Designing a nanobody against a Flavobacteriales RNA-binding protein

The target is an RNA-binding protein from Flavobacteriales, or possibly one domain of it. Its site is a mostly helical surface where hydrophobic side chains lie among polar and charged ones.

Target sequence: MKKFRFKESHSVRSIIQKISHNKLLSPGLRKVFLNKVWSNVIGKNVSQYTEYIYIKDNTLFLKINSSVLKQELSYGKDKIIENFNKEVGSNEIKKIIFI

Starting nanobody (VHH): QVQLVESGGGLVQAGGSLRLSCAASESTDSIYAMGWFRQAPGPEREFVATITWNVGITYYRNSVKGRFTISRDNAKNTVYLQMNNMKPEDTAVYYCAANSDPRGNLREGPDYWGQGTQVTVSS

A model of the two together, with the target as the first chain:
């Protein structure tokens, strides 16, 4: 049971803003947060085939364990960027690279 | 098991419009993409338009691009096909389709099919 009752999207935005201004959050906590945002944006069907996810220099890096899925997501990069930034409440990413 | 229920088919004059709807009978948690196919007498069943459920990535058959628009309402588990400037060659049975595995290509092999709804365009 959660001790603090915020809508999920508000909680995610709070964590993102803290990560942007605070380097004290552990790498593991940042990874859990990114995976949750990704799952909310793309759906559980896709997130389970995402091997790696991280952000560097306003770029979302993704390793997708399917070439067919990766190709389809490539066609939707602009929409994914828009939905990702909307979910986190700020313009955190400007492009996506599939690795 | 996902059940797909189509509605909105019928008779329309050339140049007219129709809107098809397809509701998934249960939660779409297992649905990756949905779309529409059609089958006229003679030719094979052909892809018309598809949309991915969460992101909304759309694909259209070239002959309908600019005339047809696929959209979805995630809250209602429903996909729509708005068909404008219809032509006699659009006459077909239209099928709603869906897939669950994002590694598959909906246009090549849907996992689920609706019953189909007849669309007839008269000159």
């Amino acid at each position: 049971m959660k001790k603090f009752r915020f809508k999920e999207s508000h909680s995610v935005r709070s964590i993102i803003q803290k990560i942007s201004h605070n380097k004290l959050l552990s790498p593991g906590l940042r990874k859990v947060f990114l995976n949750k945002v990704w799952s909310n944006v793309i759906g559980k069907n896709v997130s389970q085939y995402t091997e790696y996810i991280y952000i560097k220099d306003n770029t979302l890096f993704l390793k997708i364990n399917s070439s067919v899925l990766k190709q389809e997501l490539s066609y939707g990069k602009d929409k994914i960027i828009e939905n990702f930034n909307k979910e986190v409440g700020s313009n955190e990413i400007k492009k996506i690279i599939f690795i | 098991q996902v059940q797909l229920v189509e509605s909105g088919g019928g008779l329309v004059q050339a140049g007219g419009s129709l809107r098809l709807s397809c509701a998934a009978s249960e939660s779409t948690d297992s649905i990756y993409a949905m779309g529409w196919f059609r089958q006229a007498p003679g030719p094979e069943r052909e892809f018309v338009a598809t949309i991915t459920w969460n992101v909304g990535i759309t694909y259209y058959r070239n002959s309908v691009k600019g005339r047809f628009t696929i959209s979805r309402d995630n809250a209602k588990n429903t996909v729509y096909l708005q068909m404008n400037n219809m032509k006699p060659e659009d006459t077909a049975v239209y099928y709603c389709a869906a897939n669950s595995d994002p590694r598959g290509n909906l246009r090549e092999g849907p996992d689920y099919w609706g019953q189909g709804t007849q669309v007839t365009v008269s000159s």

Numbering is sequential along each chain, with no antibody scheme. The site draws on two target stretches, N40 to Y49 and S66 to N83, and all three binder loops, CDR1 to CDR3, reach it. Every structure and verdict on binding here is predicted, not measured. Each mutant is made from the working design, the best so far, and compared with it.

1. Q: What follows from I to V at position 57, in the binder's CDR2? A: The mutant ranks lower. Binder I57 rests against target E72 and G76, while the valine version cannot be placed reliably. Valine is one carbon smaller and may fill that space less well.

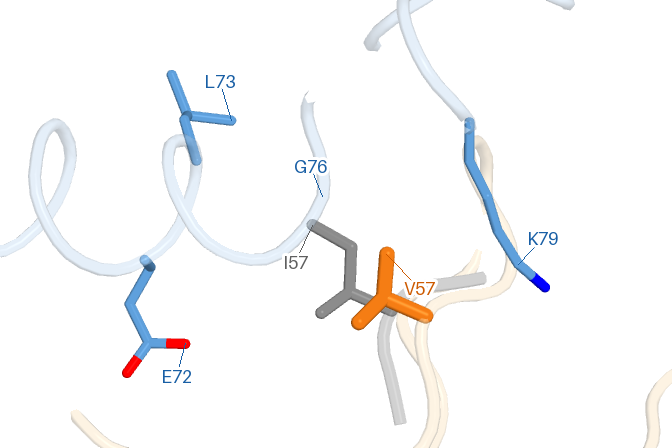
I to V at position 57, with the old side chain gray, the new one orange, and target E72, L73, G76 and K79 blue. Throughout, dashed lines are the polar contacts of just the one model drawn; only those that persist from model to model count as bonds in the text.

2. Q: How does CDR2 take T to K at position 52 with V to Y at position 55? A: The pair scores far below the working design. Binder T52 lies against target E72, and V55 nestles among target I42, K79 and I80. No dependable pose emerges. Either larger side chain could crowd the interface, but their effects cannot be separated.

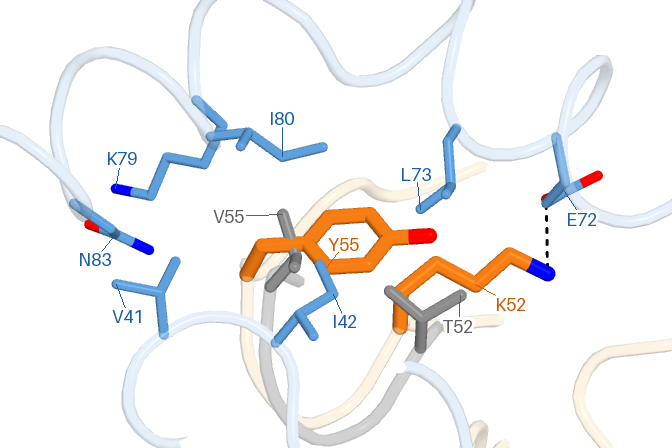
T to K at position 52 and V to Y at position 55, with target I42, E72, K79 and I80.

3. Q: What about D to S at position 29 in CDR1, plus Y to K at position 59 in CDR2? A: This comes out far behind in the prediction. Binder D29 only grazes target N45, whereas Y59 leans on target E72 and Y75. Losing the ring is a plausible cause, though the mutations come together and the mutant's placement is uncertain.

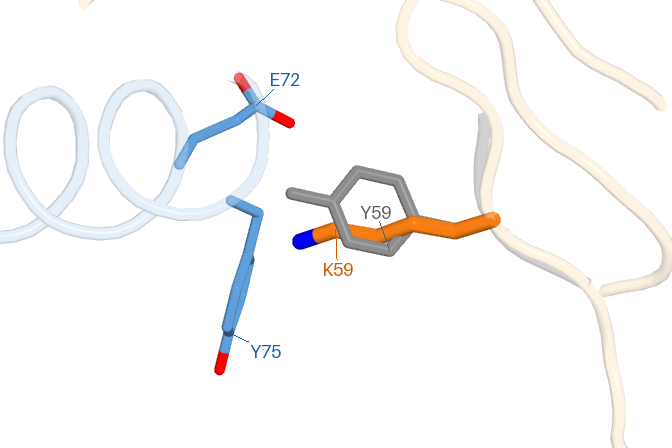
Y to K at position 59, laid onto the earlier design's pose beside target E72 and Y75.

4. Q: How does S to T at position 30 in CDR1 fare alongside P to K at position 102 in CDR3? A: It ranks far lower. Binder S30 makes a backbone hydrogen bond to target N45, and P102 sits among target N45, V46, Y49 and L69. The mutant has no trustworthy pose. Flexible, charged lysine probably suits this largely hydrophobic patch poorly, although threonine may contribute.

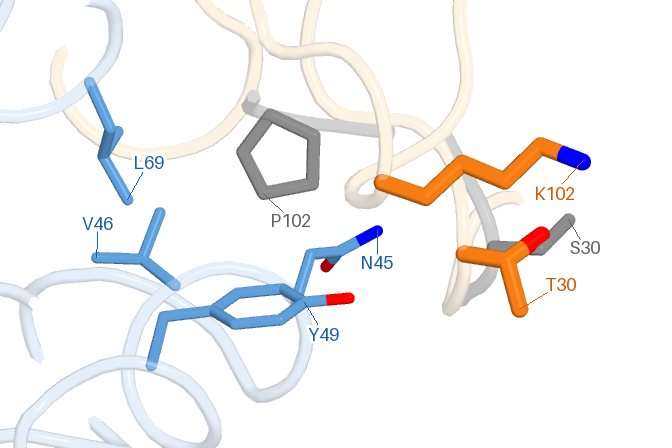
S to T at position 30 and P to K at position 102, overlaid on the earlier pose with target N45, V46, Y49 and L69.

5. Q: What does V to T at position 55 do alone? A: It is predicted to diminish binding sharply. Valine's contacts with target I42, K79 and I80 give way to an unresolved arrangement. Threonine has nearly the same shape but trades a methyl for a hydroxyl, suggesting that this spot needs a nonpolar side chain.

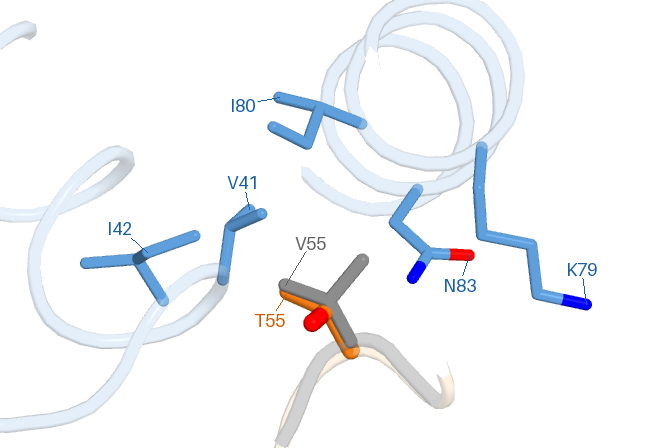
V to T at position 55, with target I42, K79 and I80.

6. Q: What comes of Y to F at position 59 with D to E at position 111 in CDR3? A: The mutant scores far above the start and becomes the working design, carrying both mutations forward. Binder F59 keeps the ring contacts with target E72 and Y75, while position 111 has no steady target contact before or after. Binder R107 gains a salt bridge to target E72. Removing the hydroxyl might make room for that pairing, or E111 might shift CDR3, so neither mutation can take sole credit.

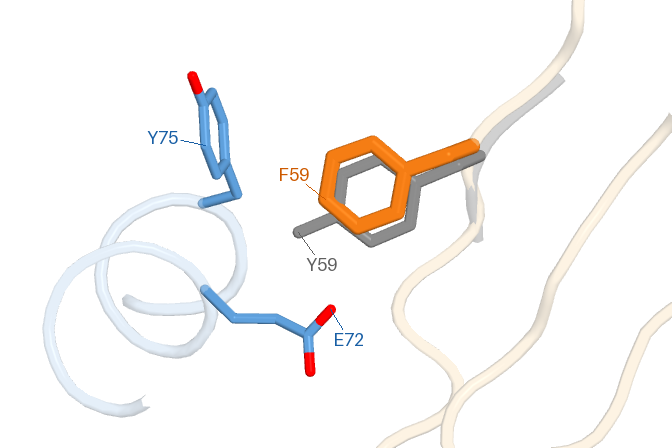
Y to F at position 59, with target E72 and Y75.

7. Q: Where does I to M at position 57 rank? A: It ranks lower. Methionine still meets target G76, but binder Y32 loses contact with target L69, and binder F59 with target E72. A flexible, unbranched chain may brace the neighbouring residues less well.

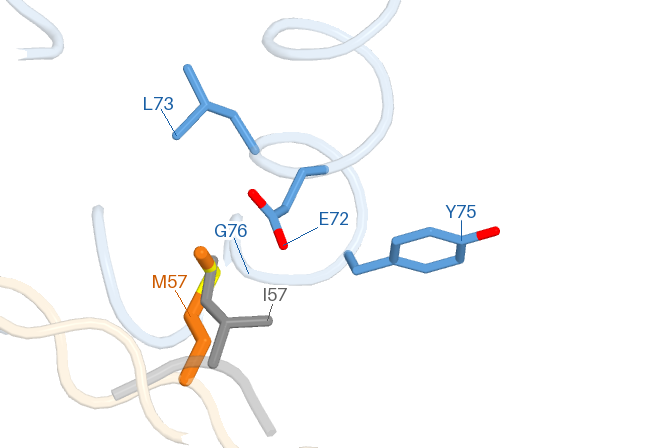
I to M at position 57, with target E72, L73, Y75 and G76.

8. Q: What is the effect of D to E at position 101, in CDR3? A: The mutant comes out far behind in the prediction. Either acid only brushes target Y49, yet binder R103 loses its hydrogen bond to that tyrosine and its packing against target Y49 and S66. The charge is unchanged, so the extra length presumably disturbs the loop.

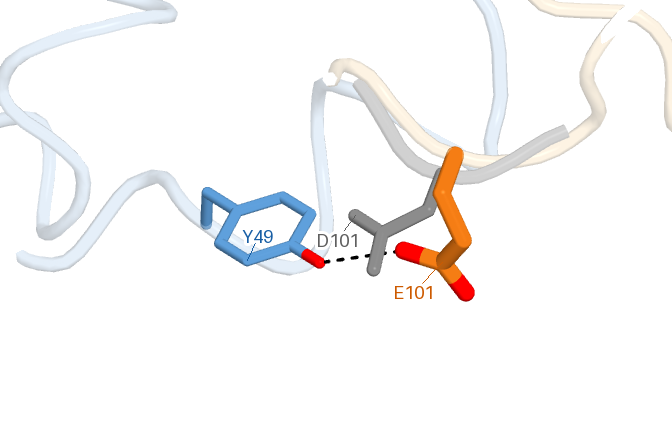
D to E at position 101, beside target Y49.

9. Q: And R to S at position 103, in the same loop? A: It scores about level, and the working design keeps arginine. Serine retains the hydrogen bond and packing with target Y49 but gives up target S66. Binder D101 gains a hydrogen bond to target Y49, while binder Y32 leaves target N45. Arginine's length and charge seem dispensable when the tyrosine stays engaged.

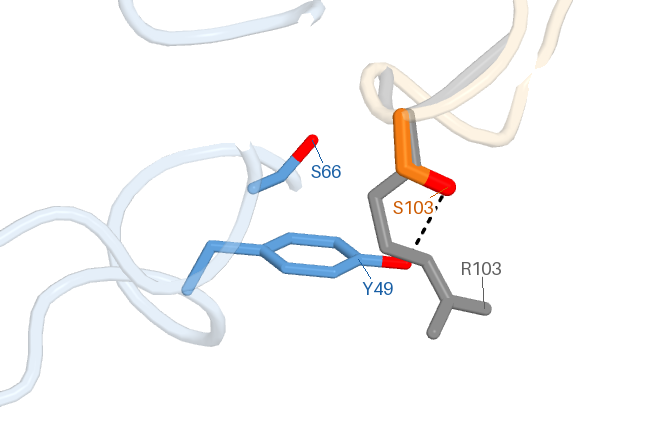
R to S at position 103, with target Y49 and S66.

10. Q: How does F to L at position 59 compare? A: It scores below the working design. Leucine reaches target Y75 but no longer target E72, which also loses its hydrogen bond from binder Y32. A broad, flat ring appears to span this surface better than a branched chain.

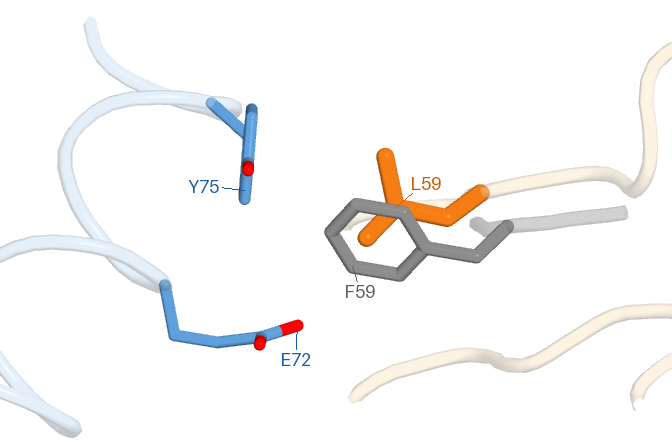
F to L at position 59, with target E72 and Y75.

11. Q: What happens with D to Y at position 29 and I to R at position 57? A: The pair ranks far lower. Beforehand, binder D29 skims target N45 and I57 covers target G76; afterwards, the pose is uncertain. A long, charged arginine may fit badly against glycine, but the added tyrosine could also be responsible.

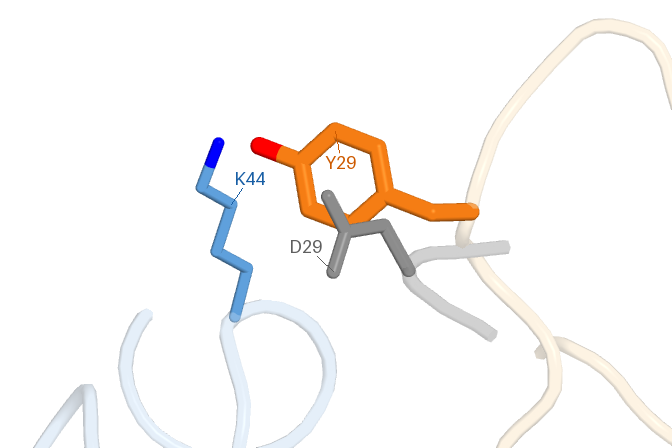
D to Y at position 29, laid onto the earlier pose with target K44.

12. Q: What does the prediction make of I to F at position 57? A: The mutant comes out far behind. The ring keeps target G76 and adds target Y75, but binder Y32 loses its packing against target N45 and E72 and its hydrogen bond to the latter. The bulk seems to buy a local contact at CDR1's expense.

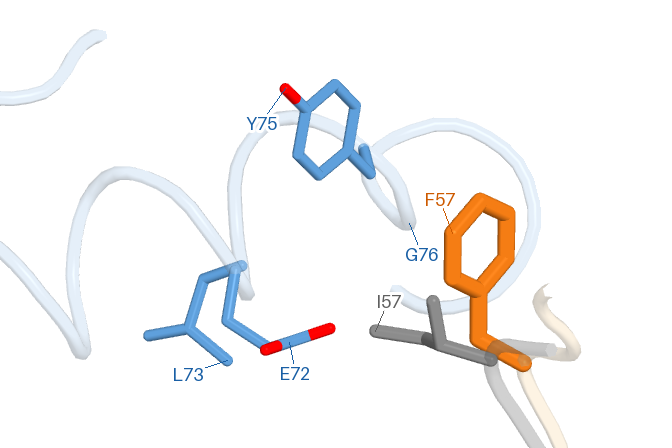
I to F at position 57, with target E72, L73, Y75 and G76.

13. Q: How does I to V at position 57 fare now that the binder has F59 and E111? A: It again ranks lower. Valine touches target Y75 instead of G76. Binder Y32 loses its contact with target N45 and its hydrogen bond to target E72, from which binder F59 also parts. Even a small trim apparently changes how the loops sit.

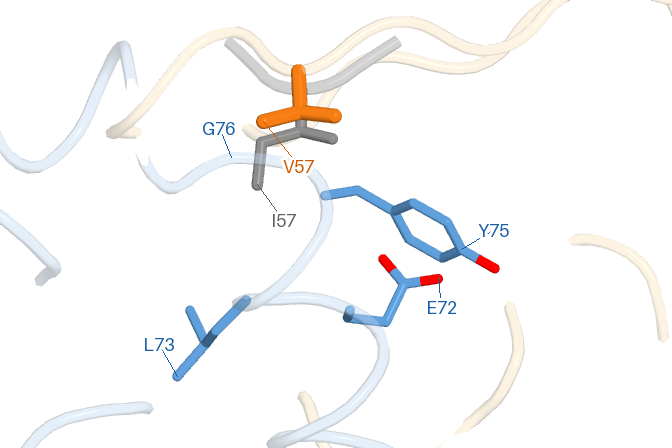
I to V at position 57, with target E72, L73, Y75 and G76.

14. Q: What about I to S at position 57? A: It is predicted to diminish binding greatly. Isoleucine covers target G76, whereas the serine mutant finds no convincing pose. Glycine leaves the helix backbone exposed, and a small polar residue probably cannot supply the same nonpolar cover.

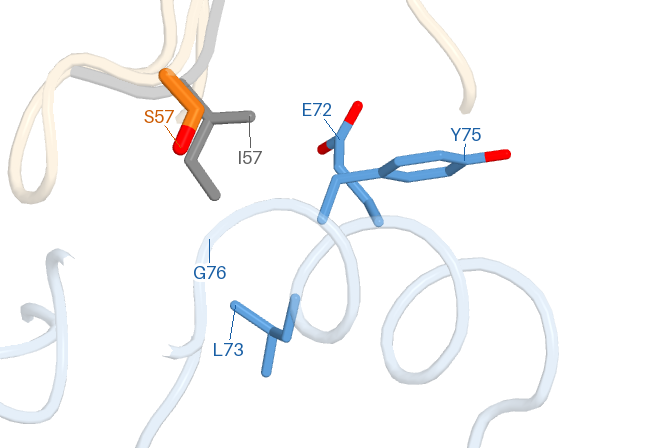
I to S at position 57, overlaid on the earlier pose with target E72, L73, Y75 and G76.

15. Q: What results from combining F to L at position 59 with D to E at position 101? A: The combination scores far below the working design. Binder F59's contacts with target E72 and Y75, and D101's light touch on target Y49, have no reliably modelled replacements. Each mutation ranks lower alone, and nothing suggests that they compensate for each other.

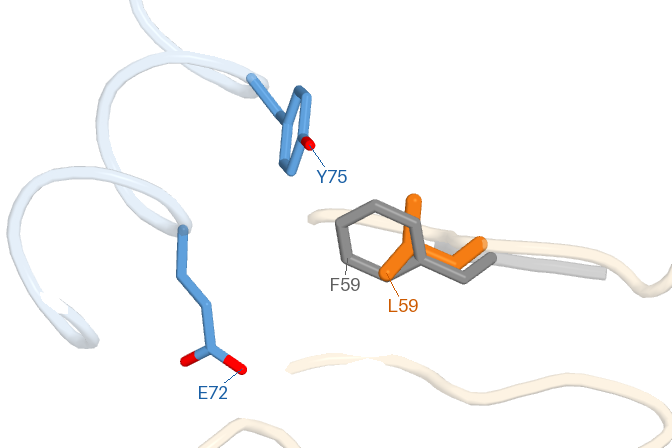
F to L at position 59, beside target E72 and Y75.

16. Q: Where does D to V at position 29 with R to K at position 103 land? A: It comes out behind in the prediction. Binder V29 lacks aspartate's faint contact with target N45. K103 still lies against target Y49 and S66 but lacks the hydrogen bond that both arginine and serine make. That loss may matter, though valine's share is unknown.

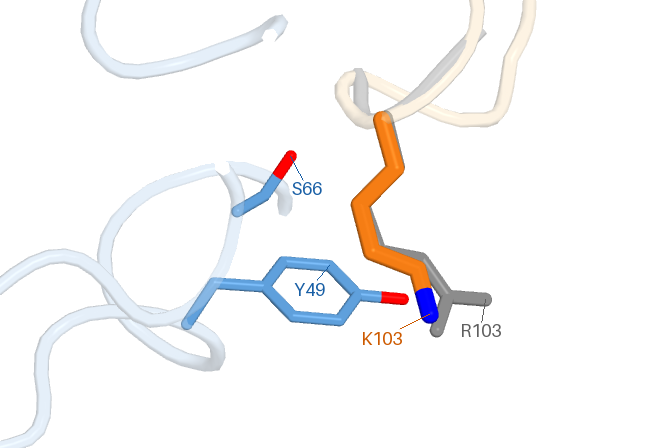
R to K at position 103, with target Y49 and S66.

17. Q: What follows from N to V at position 105, in CDR3? A: It is predicted to boost binding and joins the working design. Asparagine hardly reaches target V68, whereas valine settles against target E72, plausibly along the nonpolar part of that side chain. Binder Y32 loses its contacts with target L69 and E72, hydrogen bond included, so contacts alone do not fully explain the gain.

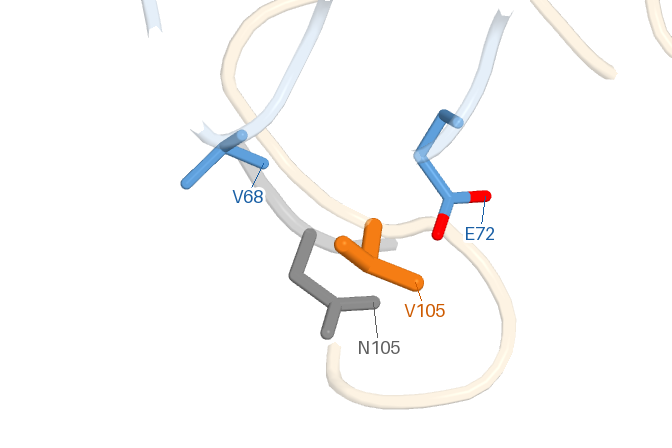
N to V at position 105, with target V68 and E72.

The best design overall carries Y to F at position 59, N to V at position 105 and D to E at position 111. It ranks far higher than the start, and its interface is predicted with moderate confidence.

Final sequence: QVQLVESGGGLVQAGGSLRLSCAASESTDSIYAMGWFRQAPGPEREFVATITWNVGITFYRNSVKGRFTISRDNAKNTVYLQMNNMKPEDTAVYYCAANSDPRGVLREGPEYWGQGTQVTVSS

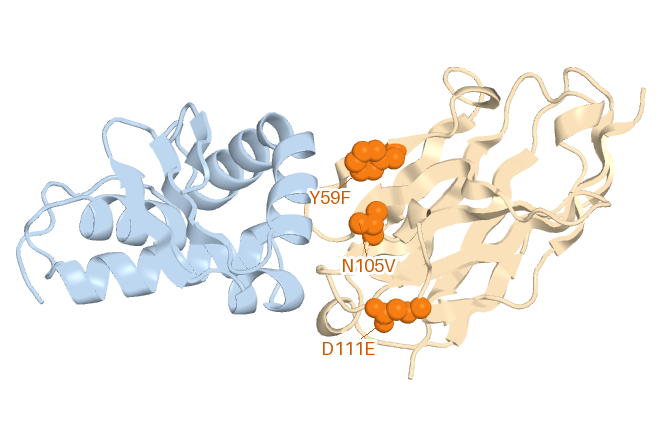
The whole final complex, with the target pale blue, the binder pale orange and side chains that differ from the start as orange spheres.

Against this target, the predictions favor closely fitted nonpolar side chains in CDR2: valine at 55 against target I42, K79 and I80, isoleucine at 57 over target G76, and an aromatic ring at 59 against target Y75. Phenylalanine is favored there together with binder E111. In CDR3 they favor keeping P102 on the patch around target V46 and L69, a residue at 103 that hydrogen bonds to target Y49, and V105 and R107 meeting target E72 through packing and a salt bridge. Binder Y32, N54 and S100 complete the interface at target V46, I42 and N45, respectively.

The predictions argue against polarity at binder position 55, a smaller, bulkier or more flexible residue at 57, losing the ring at 59, and lengthening the acid at 101.